# Mutating a helical minibinder against an Aeromonas response regulator

The binder covers a mixed surface of helices and loops on its target, a response regulator transcription factor from Aeromonas. Leucine, valine and tyrosine side chains provide nonpolar patches, with charged groups scattered around them.

Target sequence: MDTRVNVILICDLPIVAWGLREMIAAQPDQMELIASVAHASEVAQWIDSDKCYVALLDLDGRHGIEQIPALLSGSNVRVLTLSSRDEFELQDRAVLAGACGAISKREPIEVLCKAIQKVHGGEYWVDRAATERILMAVVREQGASHAEQEKIARLTRKEKQTIAAITLGLDASTLGLDASTLEIAERLNISEHTLRNHLTSIYAKLGVRNRVGLYAYAQKHALTG

Starting binder, 90 residues: MDREDLLILLTFQRFLHAYASSDDDSAAAFEFVREMFEDLVELLKDRGSPEAVRVAAGVFVGMVEARGGRAEVDEDGRIVEALSAAELRR

Computed backbone of the complex, before any changes:
């Protein structure tokens, strides 16, 4: 099977486009340049529905992140943006607009090649600081509703402690990610039966259905340990 | 894909990056992460977000491979294969 990444370059700066084409050509075992175009509107003619693509979108030219929706019209294109400056606001906005990552052209070529491979595989190419900024931006945009605050207010102190124990270390490299129900119950100094009763009550009060839903809810509402 | 899907996916990816950076090579840790992914897919399917399911699959496969394992997930988010590095070495 062909394991090379299909790359489409969107760049309306000719010298930059030339350099990026040369970089891609230097990696013939890992990636193939399918098209080099000046604007996202020219991409559709190069896309086969049975293949996956990484679109490299240069943001330093005449057009910016507003090009991203056109690239995402099919489900088989993942967007990685490029900019010449460490403009965190622009990079964050690109991800919020649907890009799978943003990278500075100040990074070594090896980092760009790695980013293309990771985005092809489905990962977001964002560092820890960018992840935190983007998560906070999403939380701020959604705002806290009265209904959600009422659900949180119904949690007992033990239930909040349980949520914190289950989500402990989301912001750090944590050993708690794989904690069993038994291990969590031991940390809380309660029986497994008591822990399961707390979880049943938490799920009902918050309207979540599984542990992943609880993690997402806790992150959104600052209930994490 | 909406803002809530992005929140869910970035939270999941951050979680998996923490696991990928850890020293925990146990079969239990790997199984927990696999179960988390299956729960995530269920959540995203309930939200009607097939694009988010595809992204979640990529994040999961990327994490398994970063740890030296091998994984494949189909278009519906079902695990076709998921082997830890320890399982692959056998």
């Amino acid at each position: 099977m062909d394991t090379r990444v299909n790359v489409i370059l969107i760049c309306d700066l000719p010298i930059v486009a030339w350099g990026l084409r040369e970089m891609i050509a230097a990696q013939p075992d890992q990636m193939e340049l399918i098209a080099s175009v000046a604007h996202a509107s020219e991409v559709a003619q190069w896309i086969d529905s049975d293949k996956c693509y990484v679109a490299l979108l240069d943001l330093d030219g005449r057009h910016g992140i507003e090009q991203i929706p056109a690239l995402l019209s099919g489900s088989n294109v993942r967007v990685l943006t490029l900019s010449s400056r460490d403009e965190f606001e622009l990079q964050d906005r690109a991800v919020l607009a649907g890009a799978c990552g943003a990278i500075s052209k100040r990074e070594p070529i090896e980092v760009l090649c790695k980013a293309i491979q990771k985005v092809h595989g489905g990962e977001y190419w964002v560092d820890r600081a960018a992840t935190e900024r983007i998560l906070m931006a999403v939380v701020r945009e959604q705002g806290a509703s009265h209904a959600e605050q009422e659900k949180i207010a119904r949690l007992t102190r033990k239930e909040k402690q349980t949520i914190a124990a289950i989500t402990l270390g989301l912001d750090a490299s944590t050993l708690g990610l794989d904690a069993s129900t038994l291990e969590i119950a031991e940390r809380l100094n309660i029986s497994e039966h008591t822990l399961r009763n707390h979880l049943t009550s938490i799920y009902a009060k918050l309207g979540v259905r599984n542990r992943v839903g609880l993690y997402a809810y806790a992150q959104k509402h600052a209930l994490t340990g | 894909m909406d803002r809530e899907d992005l929140l869910i996916l970035l939270t999941f990816q951050r979680f998996l990056h923490a696991y990928a950076s850890s020293d925990d090579d146990s079969a239990a840790a790997f199984e927990f992460v696999r179960e988390m992914f299956e729960d995530l897919v269920e959540l995203l399917k309930d939200r009607g977000s097939p694009e988010a399911v595809r992204v979640a699959a990529g994040v999961f496969v990327g994490m398994v491979e970063a740890r030296g394992g091998r994984a494949e997930v189909d278009e519906d988010g079902r695990i076709v294969e998921a082997l830890s590095a320890a399982e692959l070495r056998r």

Every effect reported here rests on how a structure prediction model rates the interface, so structures and outcomes alike are computed rather than measured. Each round mutates the best design so far and is compared with it.

## Round 1: L10W

Leu10, in the binder's first helix, rests against target Tyr124 and Ile134. Replacing it with tryptophan is predicted to be harmful, and the variant cannot be placed reliably on the target. The indole ring may be too bulky for this space.

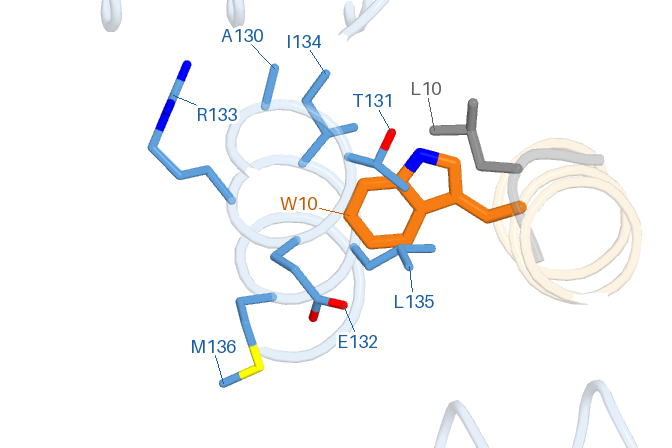
L10W laid onto the earlier pose, with the old side chain gray, the new one orange, and target residues including Thr131, Ile134 and Leu135 blue. In every panel, a dashed line is a polar contact in that particular model; the text follows the consensus of the predictions, so the two can differ.

## Round 2: F32V and D39F

In the binder's second helix, Phe32 touches target Leu177 and Arg211, while Asp39 lies against target Asn210 and Val212, its backbone hydrogen bonding to the asparagine. Together the mutations are predicted to be harmful. No dependable binding mode emerges, and either the lost ring at 32 or the added one at 39 could be responsible.

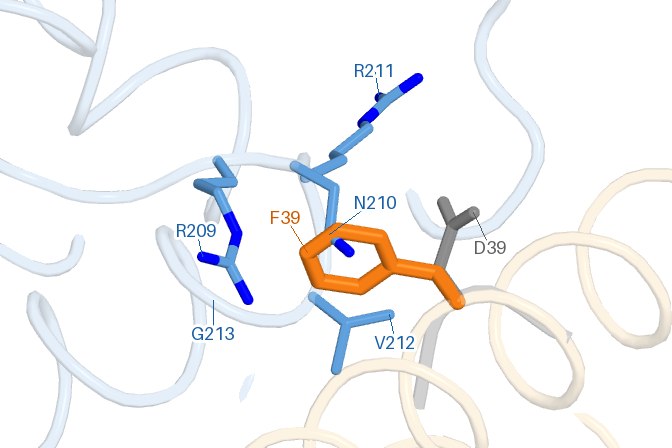
D39F laid onto the earlier pose, beside target residues Arg209 to Gly213.

## Round 3: A29N

Binder Ala29, in the second helix, has no lasting contact with the target. Asparagine here is predicted to be harmless but brings no gain, so alanine stays. Binder Ala18 picks up target Ala172, and binder Arg54 bonds to the backbone of target Ser75. Asn29 itself finds no steady partner, which probably explains the tolerance.

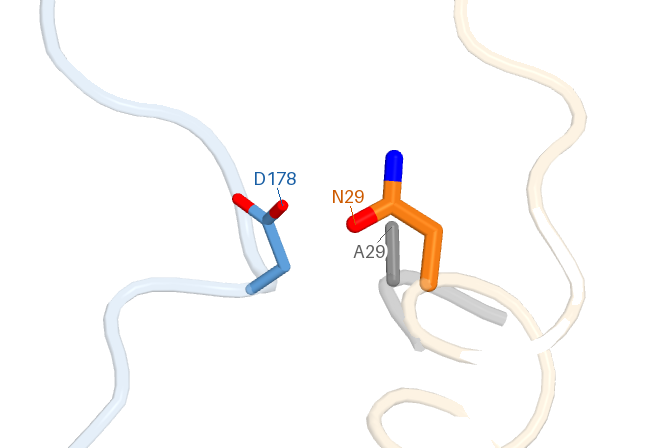
A29N with target Asp178.

## Round 4: R3N

Arg3, in the binder's first helix, touches target Leu96 and Val138, hydrogen bonds to the Leu96 backbone and forms a salt bridge with target Glu141. Shortening it to asparagine is predicted to be harmless, leaving the design about level, and is not kept. Asn3 still meets Val138 and hydrogen bonds to Glu141, which may be enough to replace the arginine.

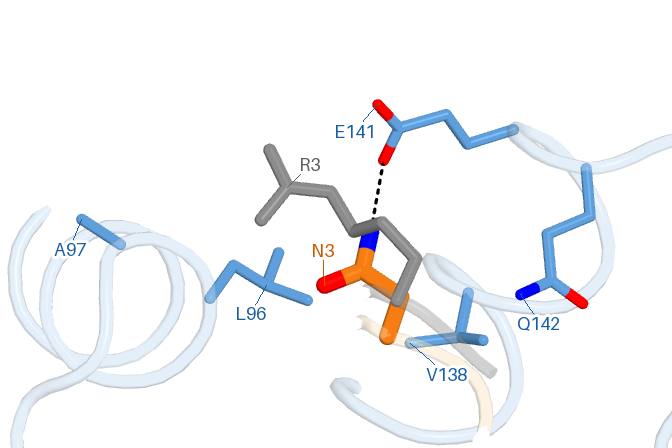
R3N among target Leu96, Val138 and Glu141.

## Round 5: L7F, F32E and D39T

Leu7, in the binder's first helix, contacts target Leu135 and Lys220. Binder Phe32 meets target Leu177 and Arg211, and binder Asp39 meets target Asn210 and Val212. The triple mutation is predicted to be harmful and leaves the binder's placement uncertain. Putting a charge beside Leu177 is a plausible cost, but the three effects cannot be separated.

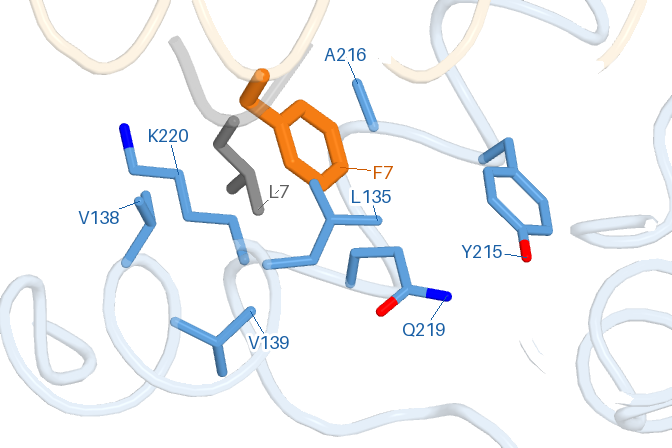
L7F with target Leu135, Ala216 and Lys220.

## Round 6: I8V and L10A

On the binder's first helix, Ile8 grazes target Ala216, while Leu10 sits against target Tyr124 and Ile134. Trimming both is predicted to be harmful, with no convincing arrangement of the complex. Losing the leucine's nonpolar bulk seems the likelier cause, though I8V may contribute.

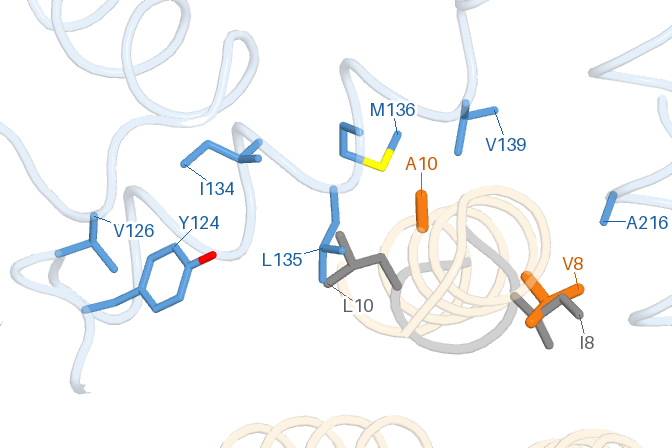
L10A and I8V with target Tyr124, Ile134 and Ala216.

## Round 7: V59N

Val59, in the binder's third helix, skims the target loop from Gly121 to Glu123. The mutation is predicted to be helpful, and V59N is carried forward.

Asn59 settles against target Gly122 and the binder shifts. Its Met1, Arg3 and Leu6 gain target Leu96, Ala137 and Ile134 respectively, while other contacts lapse, including the hydrogen bond from binder Gln13 to the target Tyr124 backbone. An amide may suit the loop's exposed backbone better than a branched hydrocarbon does.

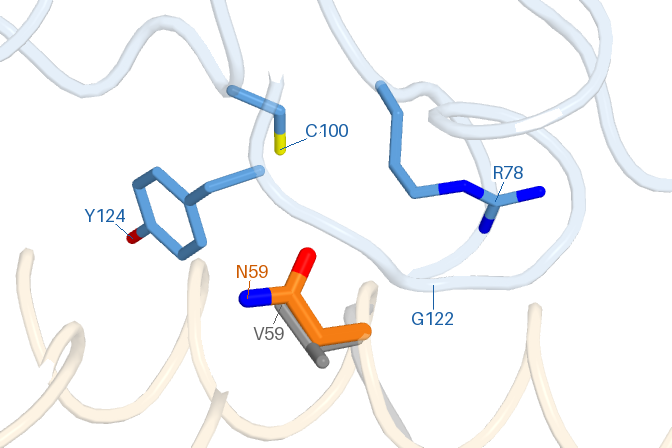
V59N, with the old binder laid onto the new pose, near target Gly122 and Tyr124.

## Round 8: G58Y

Binder Gly58, in the third helix, hydrogen bonds through its backbone to target Arg78. Tyrosine in its place is predicted to be harmful. The new side chain touches target Cys52 and Arg78 and bonds to the target His120 backbone, but the original hydrogen bond disappears, and binder Leu9 and Glu65 lose target Tyr124 and Cys52. Accommodating the ring may cost more than it returns.

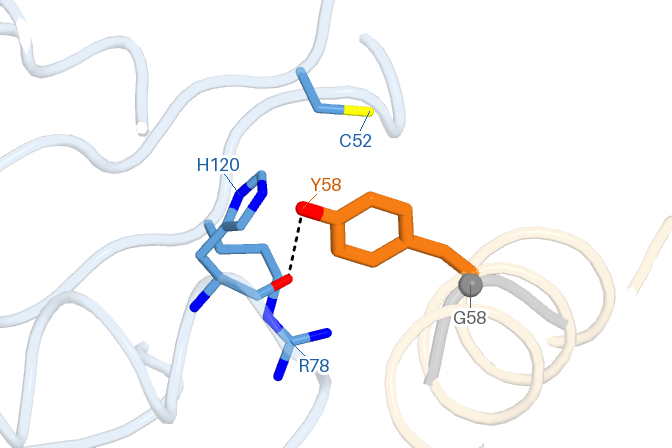
G58Y, with the old binder laid onto the new pose, near target Cys52, Arg78 and His120.

## Round 9: L10H, S22V and D46A

Binder Leu10 now leans on target Tyr124. Ser22, in the same helix, has no regular partner, and Asp46, in the second, pairs with target Arg209. This combination is predicted to be severely harmful, and no trustworthy complex results. A more polar residue at 10 and the removal of a salt bridge may compound each other.

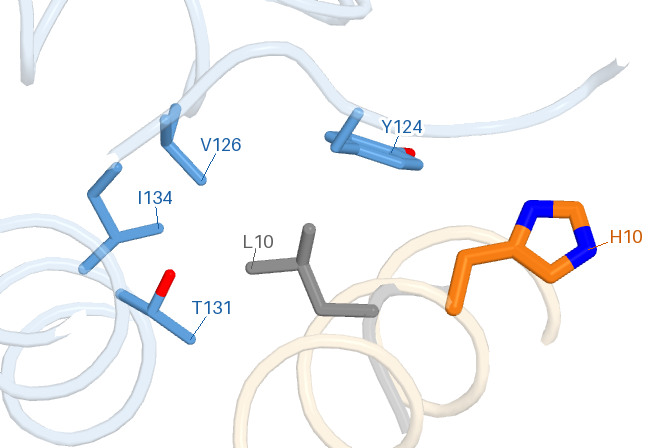
L10H with target Tyr124, Val126, Thr131 and Ile134.

## Round 10: M63R

Met63, in the binder's third helix, brushes target Gly121 and Gly122. Arginine is predicted to be harmless, an essentially neutral change that is not retained. It forms a salt bridge with target Glu123, but the binder shifts and trades contacts along its first helix, so gains and losses may cancel.

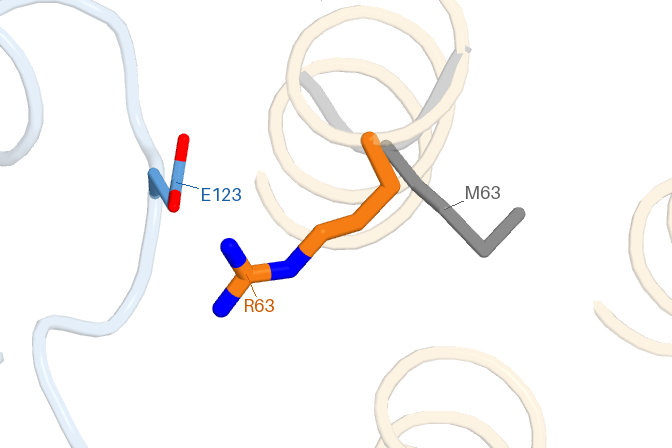
M63R, with the old binder laid onto the new pose, beside target Glu123.

## Round 11: F15I, V55L and V61R

Phe15, in the binder's first helix, contacts target Leu170 and Tyr215. In its third helix, Val55 touches target Gly98, and Val61 lies just within reach of target Cys52, Ser75 and Arg78. The set is predicted to be helpful, and all three mutations join the best design so far.

In a shifted pose, Ile15 keeps the phenylalanine's partners, Leu55 makes only glancing contacts, and Arg61 hydrogen bonds to the backbone of target Gly121. Binder Arg3 and Glu4 also gain hydrogen bonds, to the target Leu96 backbone and target Gln142. These polar links may explain the gain, but no single mutation can be credited.

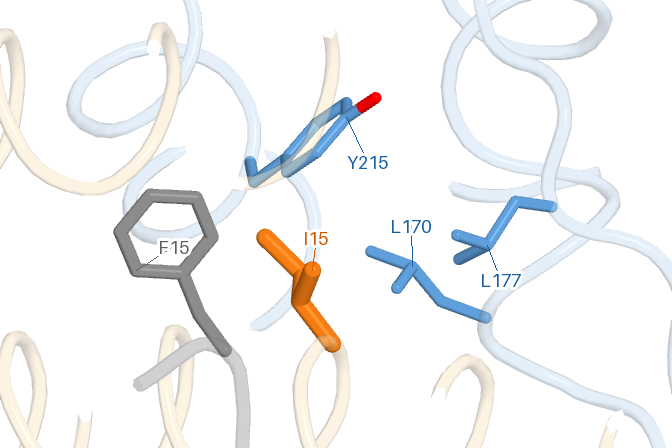
F15I with target Leu170, Leu177 and Tyr215.

## Round 12: L6Y

Leu6, in the binder's first helix, nestles against target Leu96 and Val138. Enlarging it to tyrosine is predicted to be harmful. Tyr6 reaches target Val95, Leu96, Tyr124 and Ile134, yet the pose moves: binder Arg3 loses its bond to the Leu96 backbone, and binder Leu7 leaves target Ala216. The ring appears to fit at its neighbours' expense.

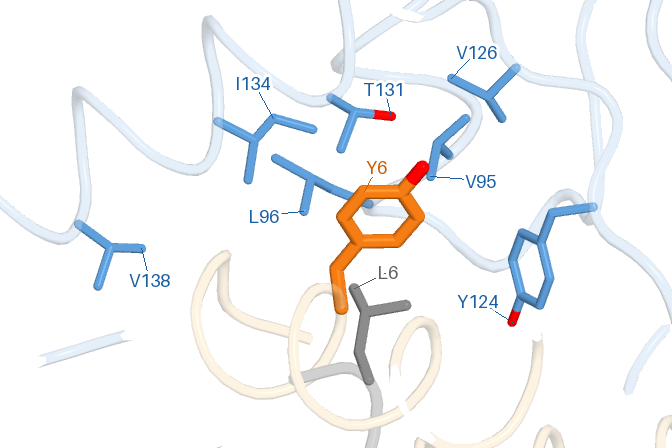
L6Y among target Val95, Leu96, Tyr124, Ile134 and Val138.

## Round 13: L40F and E42L

In the binder's second helix, Leu40 touches target Val212, while Glu42 forms a salt bridge with target Arg209 and a hydrogen bond with target Asn210. The pair of mutations is predicted to be harmful. Phe40 still meets Val212, whereas Leu42 has no persistent contact. Losing the carboxylate is a likely cause, although extra bulk at 40 could also matter.

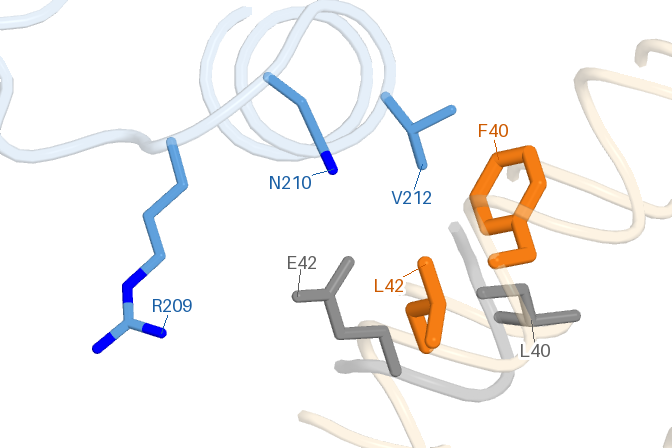
L40F and E42L with target Arg209, Asn210 and Val212.

## Round 14: S21E

Ser21, late in the binder's first helix, only just reaches target Arg128. Glutamate here is predicted to be helpful and is kept. Glu21 lies along Arg128 and forms a salt bridge with it, suggesting that both its length and its charge suit the site. Elsewhere, binder Glu51 pairs with target Arg78.

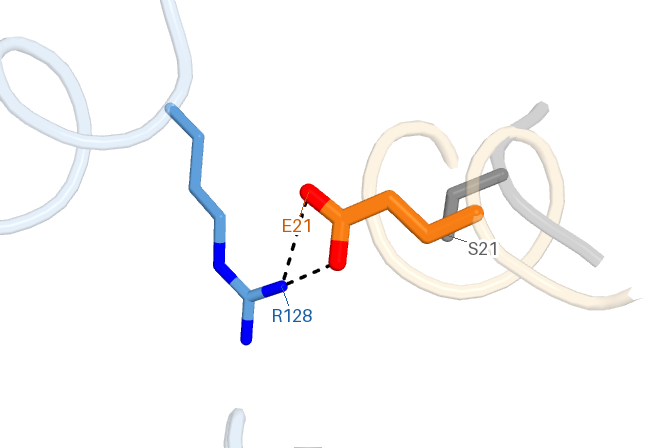
S21E beside target Arg128.

## Round 15: E35R and L40A

On the binder's second helix, Glu35 forms a salt bridge with target Arg211, and Leu40 contacts target Val212. Mutating both is predicted to be helpful, and both changes are carried forward.

Arg35 has no stable partner and Ala40 scarcely reaches Val212, so their own contacts do not explain the result. Binder Asp39 does gain a hydrogen bond to the Val212 backbone, perhaps because a smaller neighbour allows a closer approach.

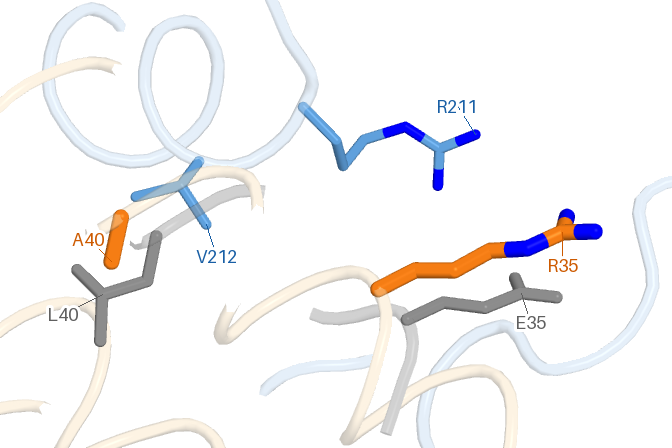
L40A and E35R with target Arg211 and Val212.

## Round 16: E21K and R54Q

Binder Glu21 pairs with target Arg128, while Arg54, in the binder's third helix, sits near the like charge of target Arg78. The double mutation is predicted to be harmful. Lys21 merely grazes target Ala172 and Ser173, Gln54 lightly touches target Arg78 and Gly122, and binder Glu51 loses its salt bridge to Arg78. The broken charge pairs probably outweigh any relief of repulsion at 54.

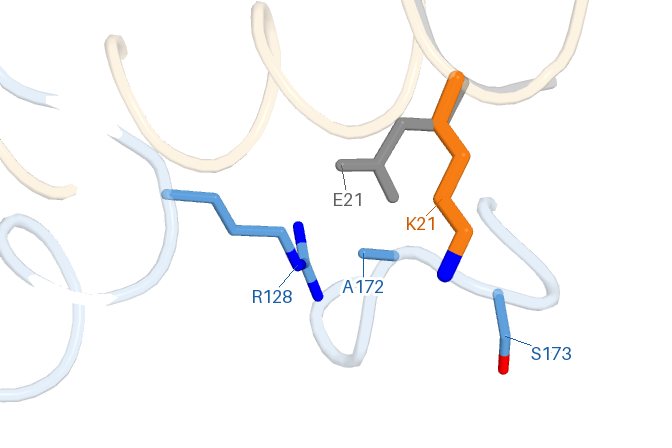
E21K with target Arg128, Ala172 and Ser173.

## The resulting design

The best design overall comes from round 15 and carries F15I, S21E, E35R, L40A, V55L, V59N and V61R. It is predicted to be far better than the start, and its interface is modelled with confidence.

Final sequence: MDREDLLILLTFQRILHAYAESDDDSAAAFEFVRRMFEDAVELLKDRGSPEAVRLAAGNFRGMVEARGGRAEVDEDGRIVEALSAAELRR

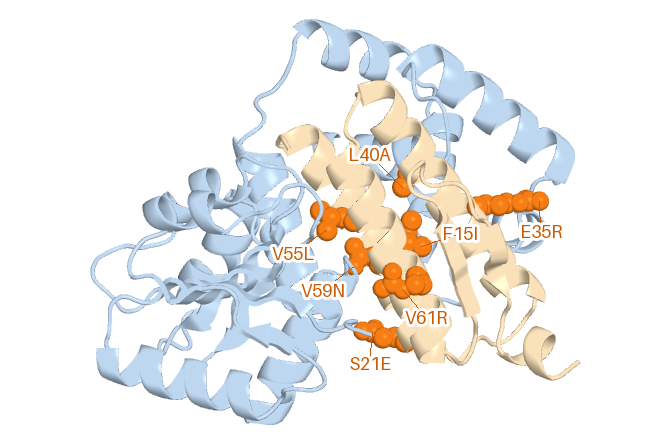
The whole final complex, with the target pale blue, the binder pale orange and side chains that differ from the start as orange spheres.

## What this target wants from a binder

The predictions favor medium-sized nonpolar side chains along the binder's first helix. Leu6, Leu7, Leu9, Leu10 and Ile15 cover a target surface that includes Leu96, Tyr124, Ile134, Leu135, Val138, Tyr215 and Ala216. Leucine fares better than the larger rings tried at 6 and 10. On the second helix, binder Phe32 and Met36 extend this cover to target Leu177 and Val212.

Around that core, the favored design sets acids against the target's arginines: binder Glu21 with Arg128, Glu42 and Asp46 with Arg209, and Glu51 with Arg78. Of these, only Glu21 is tested alone. Exposed target backbone is met by polar side chains, with binder Asp39 bonding to Arg211 and Val212, Asn59 to Tyr124, and Arg61 to Gly121. Binder positions 3, 29 and 63 tolerate the substitutions tried.

The predictions argue against bulky aromatics at binder positions 6, 10 and 58. Less directly, because the mutations come in groups, they also argue against shrinking Leu10 or making it polar, replacing Phe32, and removing the acids at 21, 39, 42 and 46.